# Minibinder design against bacterial very short patch repair endonuclease

The starting design was a 74-residue minibinder with three helices, modelled against very short patch repair endonuclease, a bacterial DNA repair enzyme.

Target: MVRSKNLTHKIMSSIKSENTNPERILGKVLWQKGIRYRKHYKIPGKPDYAILKHKIAIFCDGDFWHGNNWKIRNLGSLEKELENYTEFWKNKILKNIARDKKVNKTLKSMGWKIFRFWESDIKKNSNKCVDKIVKFLSKRIQNLTEPAITVPMHHQNKHTNYIRNRTPL

Starting design: MSEKELEKLFKEAQEAAKEVLEEAEKQEKLSEKQKNAIYIASPFVEDPPDNFTREELKEAYKEFKELLEELKSQ

A model of the two together, with the target as the first chain:
Amino acid sequence: MVRSKNLTHKIMSSIKSENTNPERILGKVLWQKGIRYRKHYKIPGKPDYAILKHKIAIFCDGDFWHGNNWKIRNLGSLEKELENYTEFWKNKILKNIARDKKVNKTLKSMGWKIFRFWESDIKKNSNKCVDKIVKFLSKRIQNLTEPAITVPMHHQNKHTNYIRNRTPL
Amino acid sequence: MSEKELEKLFKEAQEAAKEVLEEAEKQEKLSEKQKNAIYIASPFVEDPPDNFTREELKEAYKEFKELLEELKSQ
């Protein structure tokens, strides 16, 4: 039997020490890669980020509410996790999963490409998550004969990069 | 009106979930059912979805308060 203090301490420490929002972590990496995005763009599902030029919707899914916590807890399956919950919590999680499938279907029918990342995966390796988006964008841009995303973010005021190349006449 | 009531209910359920977490931290041993409830209370406080209805928030509050009483009585 695992001591309750060890389990509770791990959970409470995660809450206190994980003050960095996974959504913010992903957004920072997107920014560093020069990817322009909108937050709170009003389309079905309210994605955390939207890349309007390429119709890419990005979701940062909480592991518990979207049905991944059984994997983190090493329980073997979602059904195994849910059998230990009340019907109320089980049904809430199942409803969220069904909603995710409906949102994906709706956005795809509207021409959107969807990326969903578990928050745990973002915390573990956010660059790997964003690399999947960058790889997709590279393919799409090659088909449009434009170079890969290299343009700095507009509101960064990167005038210095431009001036830095002006010195030689 | 209805959105302000929803926000109040949500705040109350979150406070109940926080109390569960605090009380559970004091316990030397937790049953398997209690451990699973902690796995629910934590994400309810930290990263709740925005699709809870009024009735669901009332039920969540009830579930957390019942668990809190159980923890305090052991």

The binder's first helix and part of its second lay against the target helix carrying Thr8, Ile11, Met12 and Ile15. The rest of the second helix, the following loop and the third helix gathered around the target's aromatic Phe64, Trp65, Tyr85, Phe88 and Trp89, with polar contacts at Lys92.

All structures, and all gains or losses in binding, were computed rather than measured. Each variant was built on the working design, the best one up to that point, and compared with it.

## 1. p.Ile40His and p.Asn51Tyr

With the working design as the baseline, p.Ile40His with p.Asn51Tyr lowered predicted affinity. In helix 2, His40 kept isoleucine's contacts with target Phe64, Tyr85 and Trp89 and added a hydrogen bond to Trp89. In the loop, Tyr51 traded side-chain hydrogen bonds to target Lys92 and Asn96 for one to Arg99. Burying a polar ring among aromatics may have been costly, but the edits were not separated.

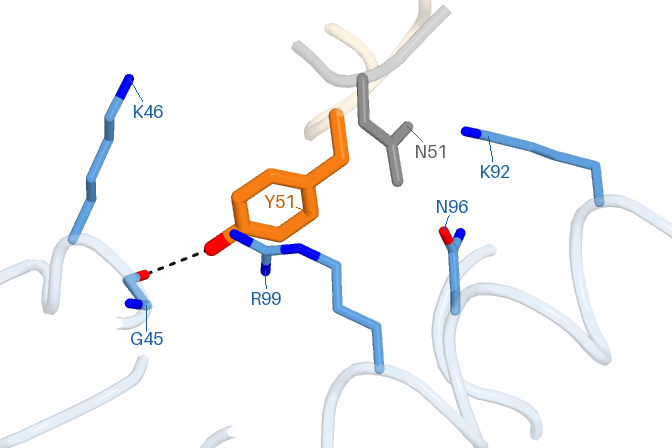
The p.Asn51Tyr edit near target Lys92, Asn96 and Arg99, with the old side chain gray, the new one orange and target residues blue. Dashes in these pictures mark polar contacts in a single prediction; the text goes by what most predictions agree on, which may be fewer bonds.

## 2. p.Lys35Ala, p.Asn51Tyr and p.Ala60Asn

Checked in silico, p.Lys35Ala, p.Asn51Tyr and p.Ala60Asn looked like a major downgrade. The variant could not be placed reliably, so its contacts were unknown. Binder Lys35 had touched target Leu7, and Ala60 in helix 3 had sat against target Phe88 and Trp89, plausibly a poor place for a larger, polar amide.

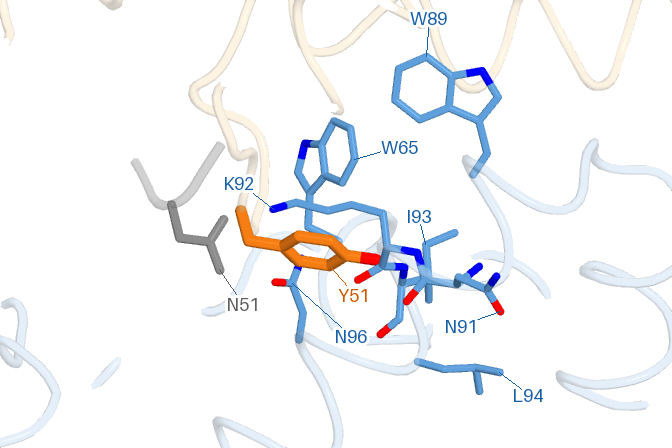
The p.Asn51Tyr edit, laid onto the earlier design's pose, near target Trp65, Trp89, Lys92 and Asn96.

## 3. p.Phe44Ile and p.Glu63Trp

The pair p.Phe44Ile and p.Glu63Trp was a probable wash in the model. Ile44 in helix 2 still met target Trp65 and Trp89, suggesting that an aliphatic side chain could serve there. In helix 3, Trp63 gave up glutamate's hydrogen bond to target Thr86 and its contact with Phe88, leaning on Trp89 instead.

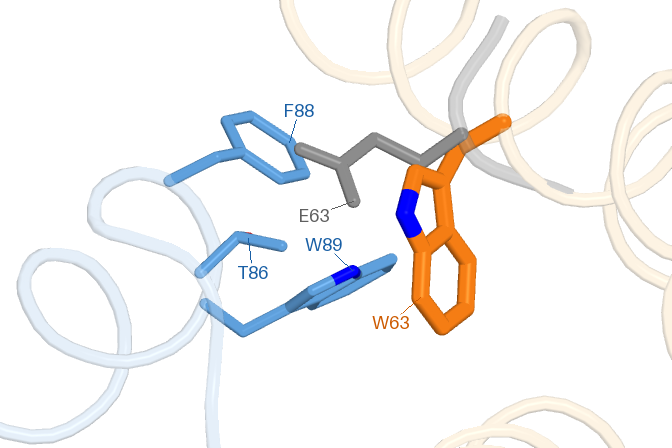
The p.Glu63Trp edit with target Thr86, Phe88 and Trp89.

## 4. p.Gln27Val and p.Glu56Met

For p.Gln27Val with p.Glu56Met, the computed binding outlook was strongly negative. Val27 kept the loop's backbone hydrogen bond to target Ser4. Met56 in helix 3 reached target Trp65 but could not form glutamate's salt bridges to Lys92 and Lys95, and binder Asn51 lost its backbone bond to Lys92. Removing the acid beside two lysines seemed the likelier cause.

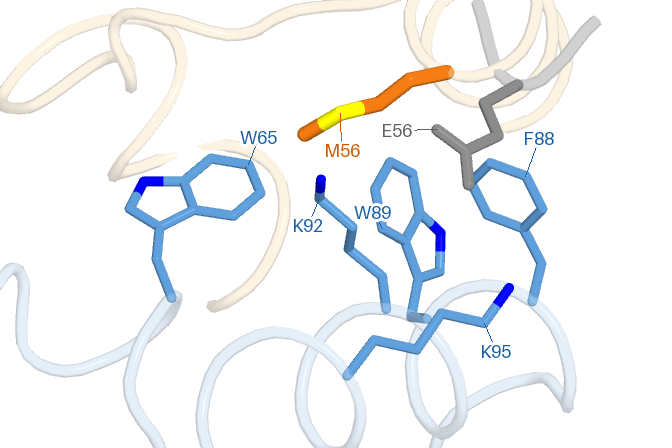
The p.Glu56Met edit with target Trp65, Phe88, Trp89, Lys92 and Lys95.

## 5. p.Glu25Leu and p.Pro43Lys

Prediction placed p.Glu25Leu with p.Pro43Lys above the working design. Leu25 in helix 1 touched target Thr8 but no longer Met12. Lys43 in helix 2 stayed against target Phe64 while losing proline's contacts with Trp65. Nearby, binder Tyr39 gained contact with target Phe64 and a hydrogen bond to Asn69.

Leucine may have suited the largely nonpolar target helix, and removing proline may have let helix 2 settle differently, but neither was tested alone. Both edits were carried forward.

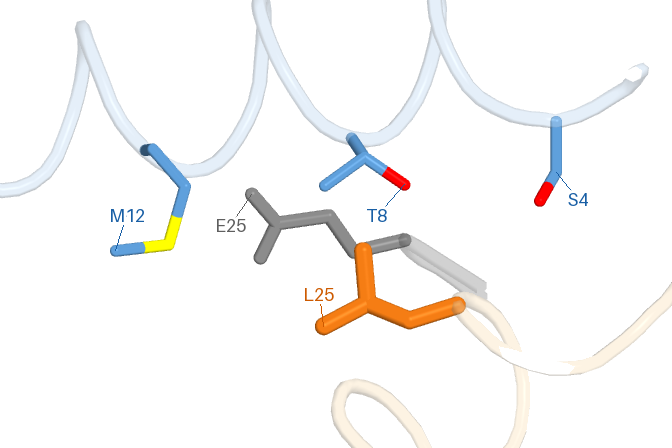
The p.Glu25Leu edit with target Ser4, Thr8 and Met12.

## 6. p.Leu21Val and p.Glu63Met

Against the new working design, p.Leu21Val with p.Glu63Met kept predicted affinity at baseline. Val21 in helix 1 still touched target Ile11. Met63 retained contact with target Thr86, Phe88 and Trp89 without the hydrogen bond to Thr86, which therefore appeared dispensable. The variant was not kept.

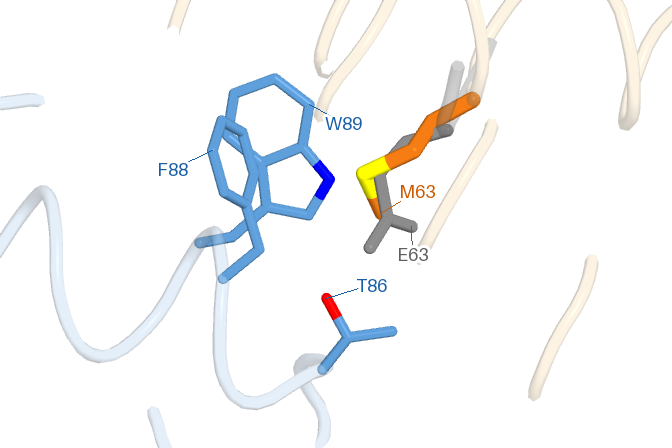
The p.Glu63Met edit with target Thr86, Phe88 and Trp89.

## 7. p.Ile38Thr and p.Glu63Gln

In silico, p.Ile38Thr with p.Glu63Gln looked like a wash. Ile38 in helix 2 had only grazed target Ile11, so little was lost when threonine made no lasting contact. Gln63 kept the hydrogen bond to target Thr86 and added one to Trp89, suggesting that a neutral amide could stand in for the acid.

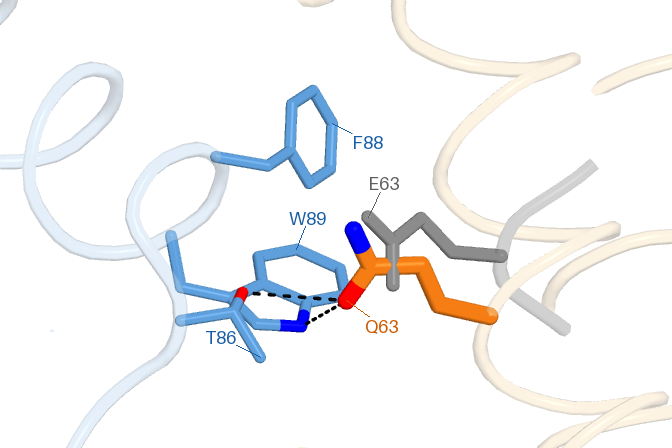
The p.Glu63Gln edit with target Thr86, Phe88 and Trp89.

## 8. p.Ala24Leu, p.Glu28Gln and p.Glu63Lys

Together, p.Ala24Leu, p.Glu28Gln and p.Glu63Lys were a probable impairment in the model. Binder positions 24 and 28 lost their faint contacts around target Ser4. Lys63 kept target Phe88 but lost Thr86 and Trp89, and the binder moved on the target. A positive charge may have suited this lysine-bearing helix poorly, though any of the edits could have driven the movement.

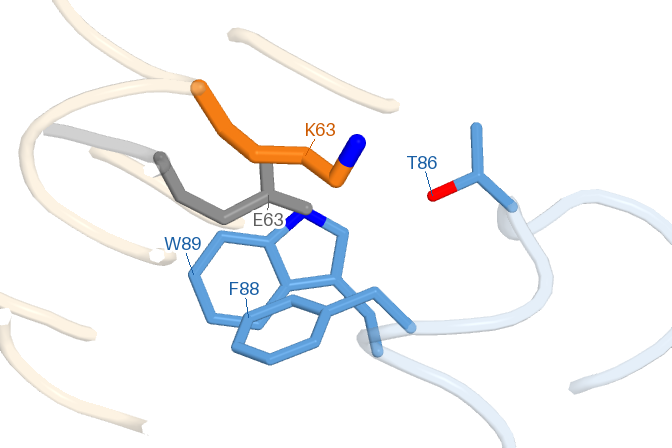
The p.Glu63Lys edit with target Thr86, Phe88 and Trp89.

## 9. p.Val45Leu and p.Phe52Glu

The computed binding outlook for p.Val45Leu with p.Phe52Glu was neutral. Leu45 in helix 2 touched target Ile15, as valine had. In the loop, Glu52 exchanged contacts with target Trp65 and Trp89 for a salt bridge to Lys92. That charge pair may have offset the loss of the ring and of two hydrogen bonds from binder Asn51.

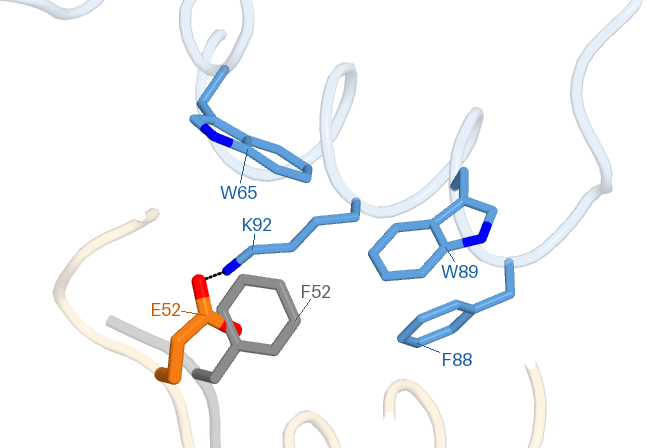
The p.Phe52Glu edit with target Trp65, Phe88, Trp89 and Lys92.

## 10. p.Phe52Leu, p.Ala60Val and p.Phe64Met

Prediction put p.Phe52Leu, p.Ala60Val and p.Phe64Met below the working design. Leu52 touched only target Lys92. Val60 and Met64 in helix 3 kept their predecessors' partners, but binder Phe44 lost target Trp89 and binder Glu63 lost Phe88. The branched valine may have crowded those rings, or removing two phenylalanines together may have loosened the cluster.

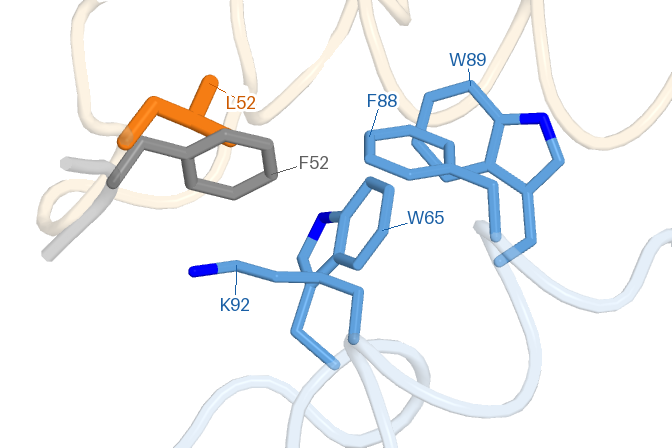
The p.Phe52Leu edit with target Trp65, Phe88, Trp89 and Lys92.

## 11. p.Glu46Arg and p.Glu63Leu

Relative to the working design, p.Glu46Arg with p.Glu63Leu left predicted affinity unchanged. Arg46 in helix 2 made firmer contact with target Ser14 but brought a positive charge near Lys123, effects that may have cancelled. Leu63 lost target Thr86 while still covering Phe88 and Trp89.

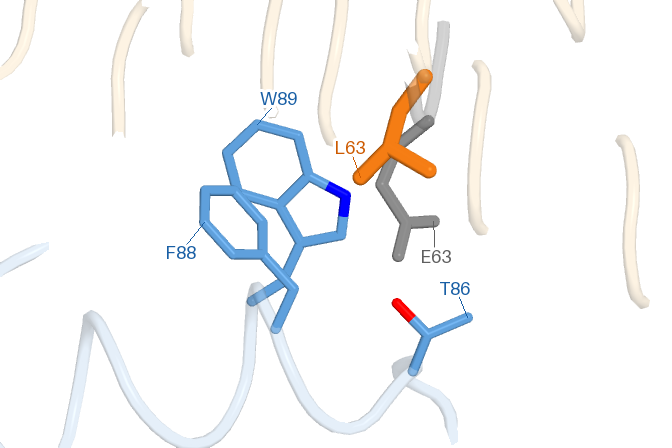
The p.Glu63Leu edit with target Thr86, Phe88 and Trp89.

## 12. p.Phe52Glu, p.Ala60Trp and p.Glu63Leu

Checked computationally, p.Phe52Glu, p.Ala60Trp and p.Glu63Leu looked like a severe downgrade. Glu52 again paired with target Lys92, and Leu63 touched only Phe88. Trp60 reached target Trp65, Phe88 and Trp89, while binder Phe44 lost both tryptophans. Since Glu52 and Leu63 had each appeared in neutral variants, the likeliest explanation was that the bulky indole displaced Phe44.

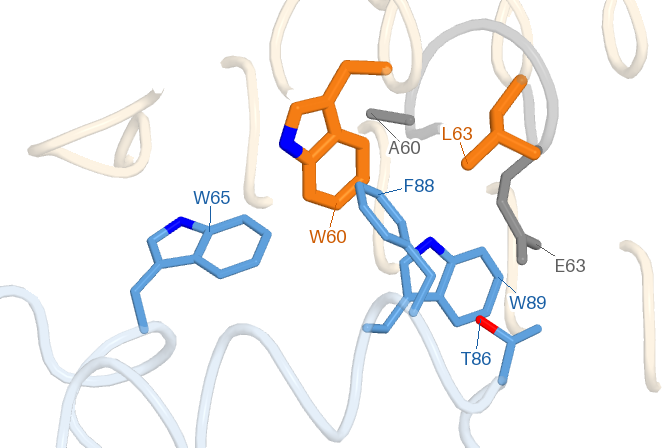
The p.Ala60Trp and p.Glu63Leu edits with target Trp65, Thr86, Phe88 and Trp89.

## 13. p.Phe52Met and p.Glu63Gln

The model made p.Phe52Met with p.Glu63Gln a probable wash. Met52 lay along target Lys92 without reaching either tryptophan, and Gln63 rested against target Thr86 and Phe88 without a hydrogen bond. As in variant 9, the ring at binder position 52 seemed replaceable.

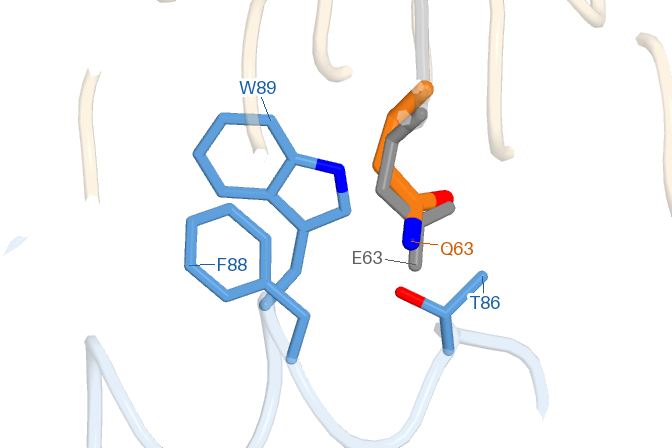
The p.Glu63Gln edit with target Thr86, Phe88 and Trp89.

## 14. p.Ser42Ile, p.Asp47Glu and p.Phe52Met

For p.Ser42Ile, p.Asp47Glu and p.Phe52Met, the computed binding outlook was positive. Ile42 in helix 2 added target Lys10 to serine's contact with Ile11. In the loop, the longer Glu47 kept the backbone bond to target Trp65 and reached Gly62 and the backbone of Asp63 and Phe64, hydrogen bonding to the latter two despite acidic Asp63 and Glu119 nearby. Met52 again touched only target Lys92.

Binder Leu21 and Leu25 also gained target Ile15 and Ile11, respectively. Given variant 13, better nonpolar packing at 42 or the new bonds at 47 seemed the likelier sources of the gain. All three edits were carried forward.

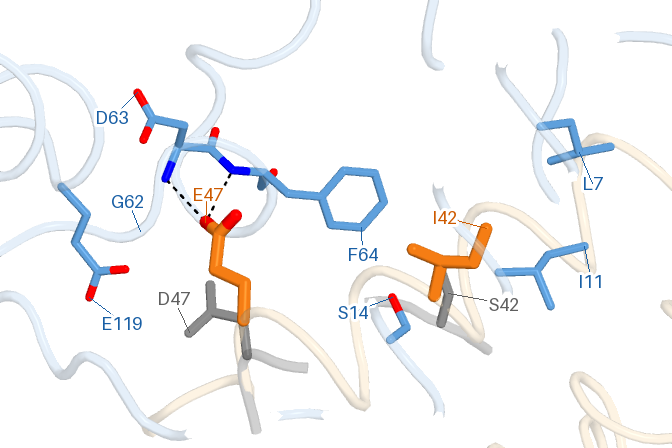
The p.Asp47Glu and p.Ser42Ile edits with target Leu7, Ile11, Ser14, Gly62, Asp63, Phe64 and Glu119.

## 15. p.Glu12Lys, p.Ile40Val and p.Glu47Ser

Prediction placed p.Glu12Lys, p.Ile40Val and p.Glu47Ser level with the updated working design, although the binder sat differently. Position 12 in helix 1 stayed clear of the target, and Val40 met target Phe64 as well as Tyr85 and Trp89. Ser47 lost glutamate's side-chain bonds but kept the backbone bond to target Trp65 and hydrogen bonded to Glu119. Relief of charge repulsion may have balanced the loss.

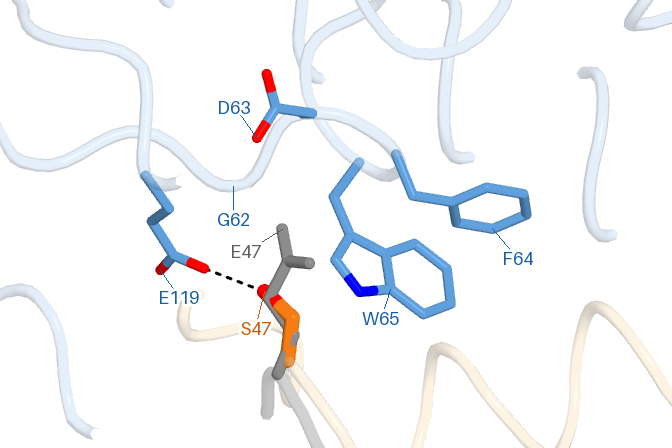
The p.Glu47Ser edit with target Gly62, Asp63, Phe64, Trp65 and Glu119.

## 16. p.Tyr39Phe, p.Pro49Ser and p.Glu63Gln

Compared with the working design, p.Tyr39Phe, p.Pro49Ser and p.Glu63Gln reduced predicted affinity. Phe39 stayed against target Phe64 and Arg73 but lacked the hydroxyl that had bonded to Asn69. In the loop, Ser49 hardly reached target Trp65, where proline had rested. Gln63 hydrogen bonded to target Thr86 and had been tolerated twice, which pointed to the other two edits.

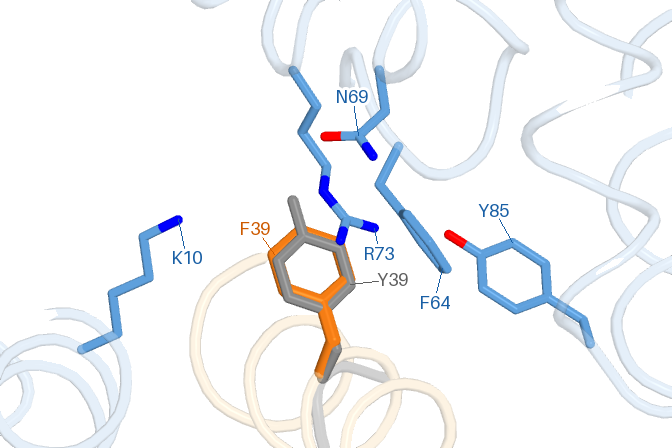
The p.Tyr39Phe edit with target Lys10, Phe64, Asn69, Arg73 and Tyr85.

## 17. p.Glu32Lys and p.Pro49Ser

In silico, p.Glu32Lys with p.Pro49Ser looked like a downgrade. Lys32 in helix 2 made a new contact with target Asn84, and Ser49 touched Trp65 and hydrogen bonded to Asn96. However, the binder shifted, and its Leu21 and Leu25 lost contacts along the target's nonpolar helix face. Proline's rigidity may have helped hold the loop, though p.Pro49Ser was never tested alone.

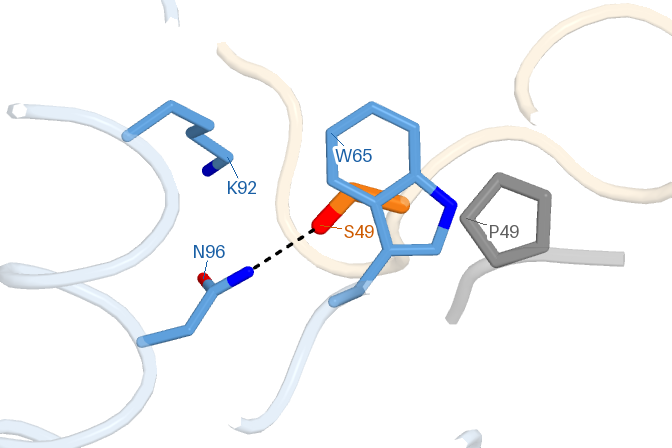
The p.Pro49Ser edit with target Trp65, Lys92 and Asn96.

## The final design

The best design was variant 14, carrying p.Glu25Leu, p.Ser42Ile, p.Pro43Lys, p.Asp47Glu and p.Phe52Met. It was predicted to bind better than the start, with a confidently modelled interface.

Final design: MSEKELEKLFKEAQEAAKEVLEEALKQEKLSEKQKNAIYIAIKFVEEPPDNMTREELKEAYKEFKELLEELKSQ

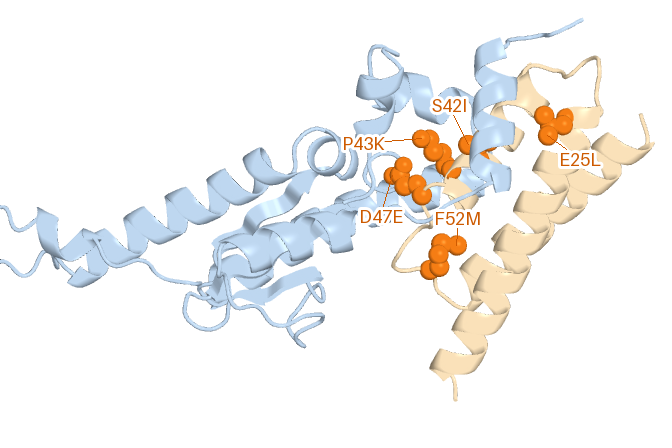
The final complex, with the target pale blue, the binder pale orange and side chains that differ from the start as orange spheres.

## What the target wants from a binder

The predictions favored nonpolar side chains at binder positions 21, 25 and 42, facing the target helix around Ile11 and Ile15. At the target's aromatic cluster, they favored hydrophobic residues at binder positions 40 and 44, phenylalanine at 64, and a small alanine at 60 against target Phe88 and Trp89. Proline at binder position 49 suited target Trp65.

The favored polar contacts were binder Tyr39 to target Asn69, binder Glu56 to target Lys92, and the backbone bond from binder position 47 to target Trp65, with either glutamate or serine there. Binder positions 52 and 63 accepted varied side chains without a clear gain.

The predictions argued most strongly against enlarging binder Ala60 or removing the acid at 56. They also disfavored variants with histidine at 40, serine at 49, tyrosine at 51 or lysine at 63. Because edits always came in groups, these preferences remained inferences.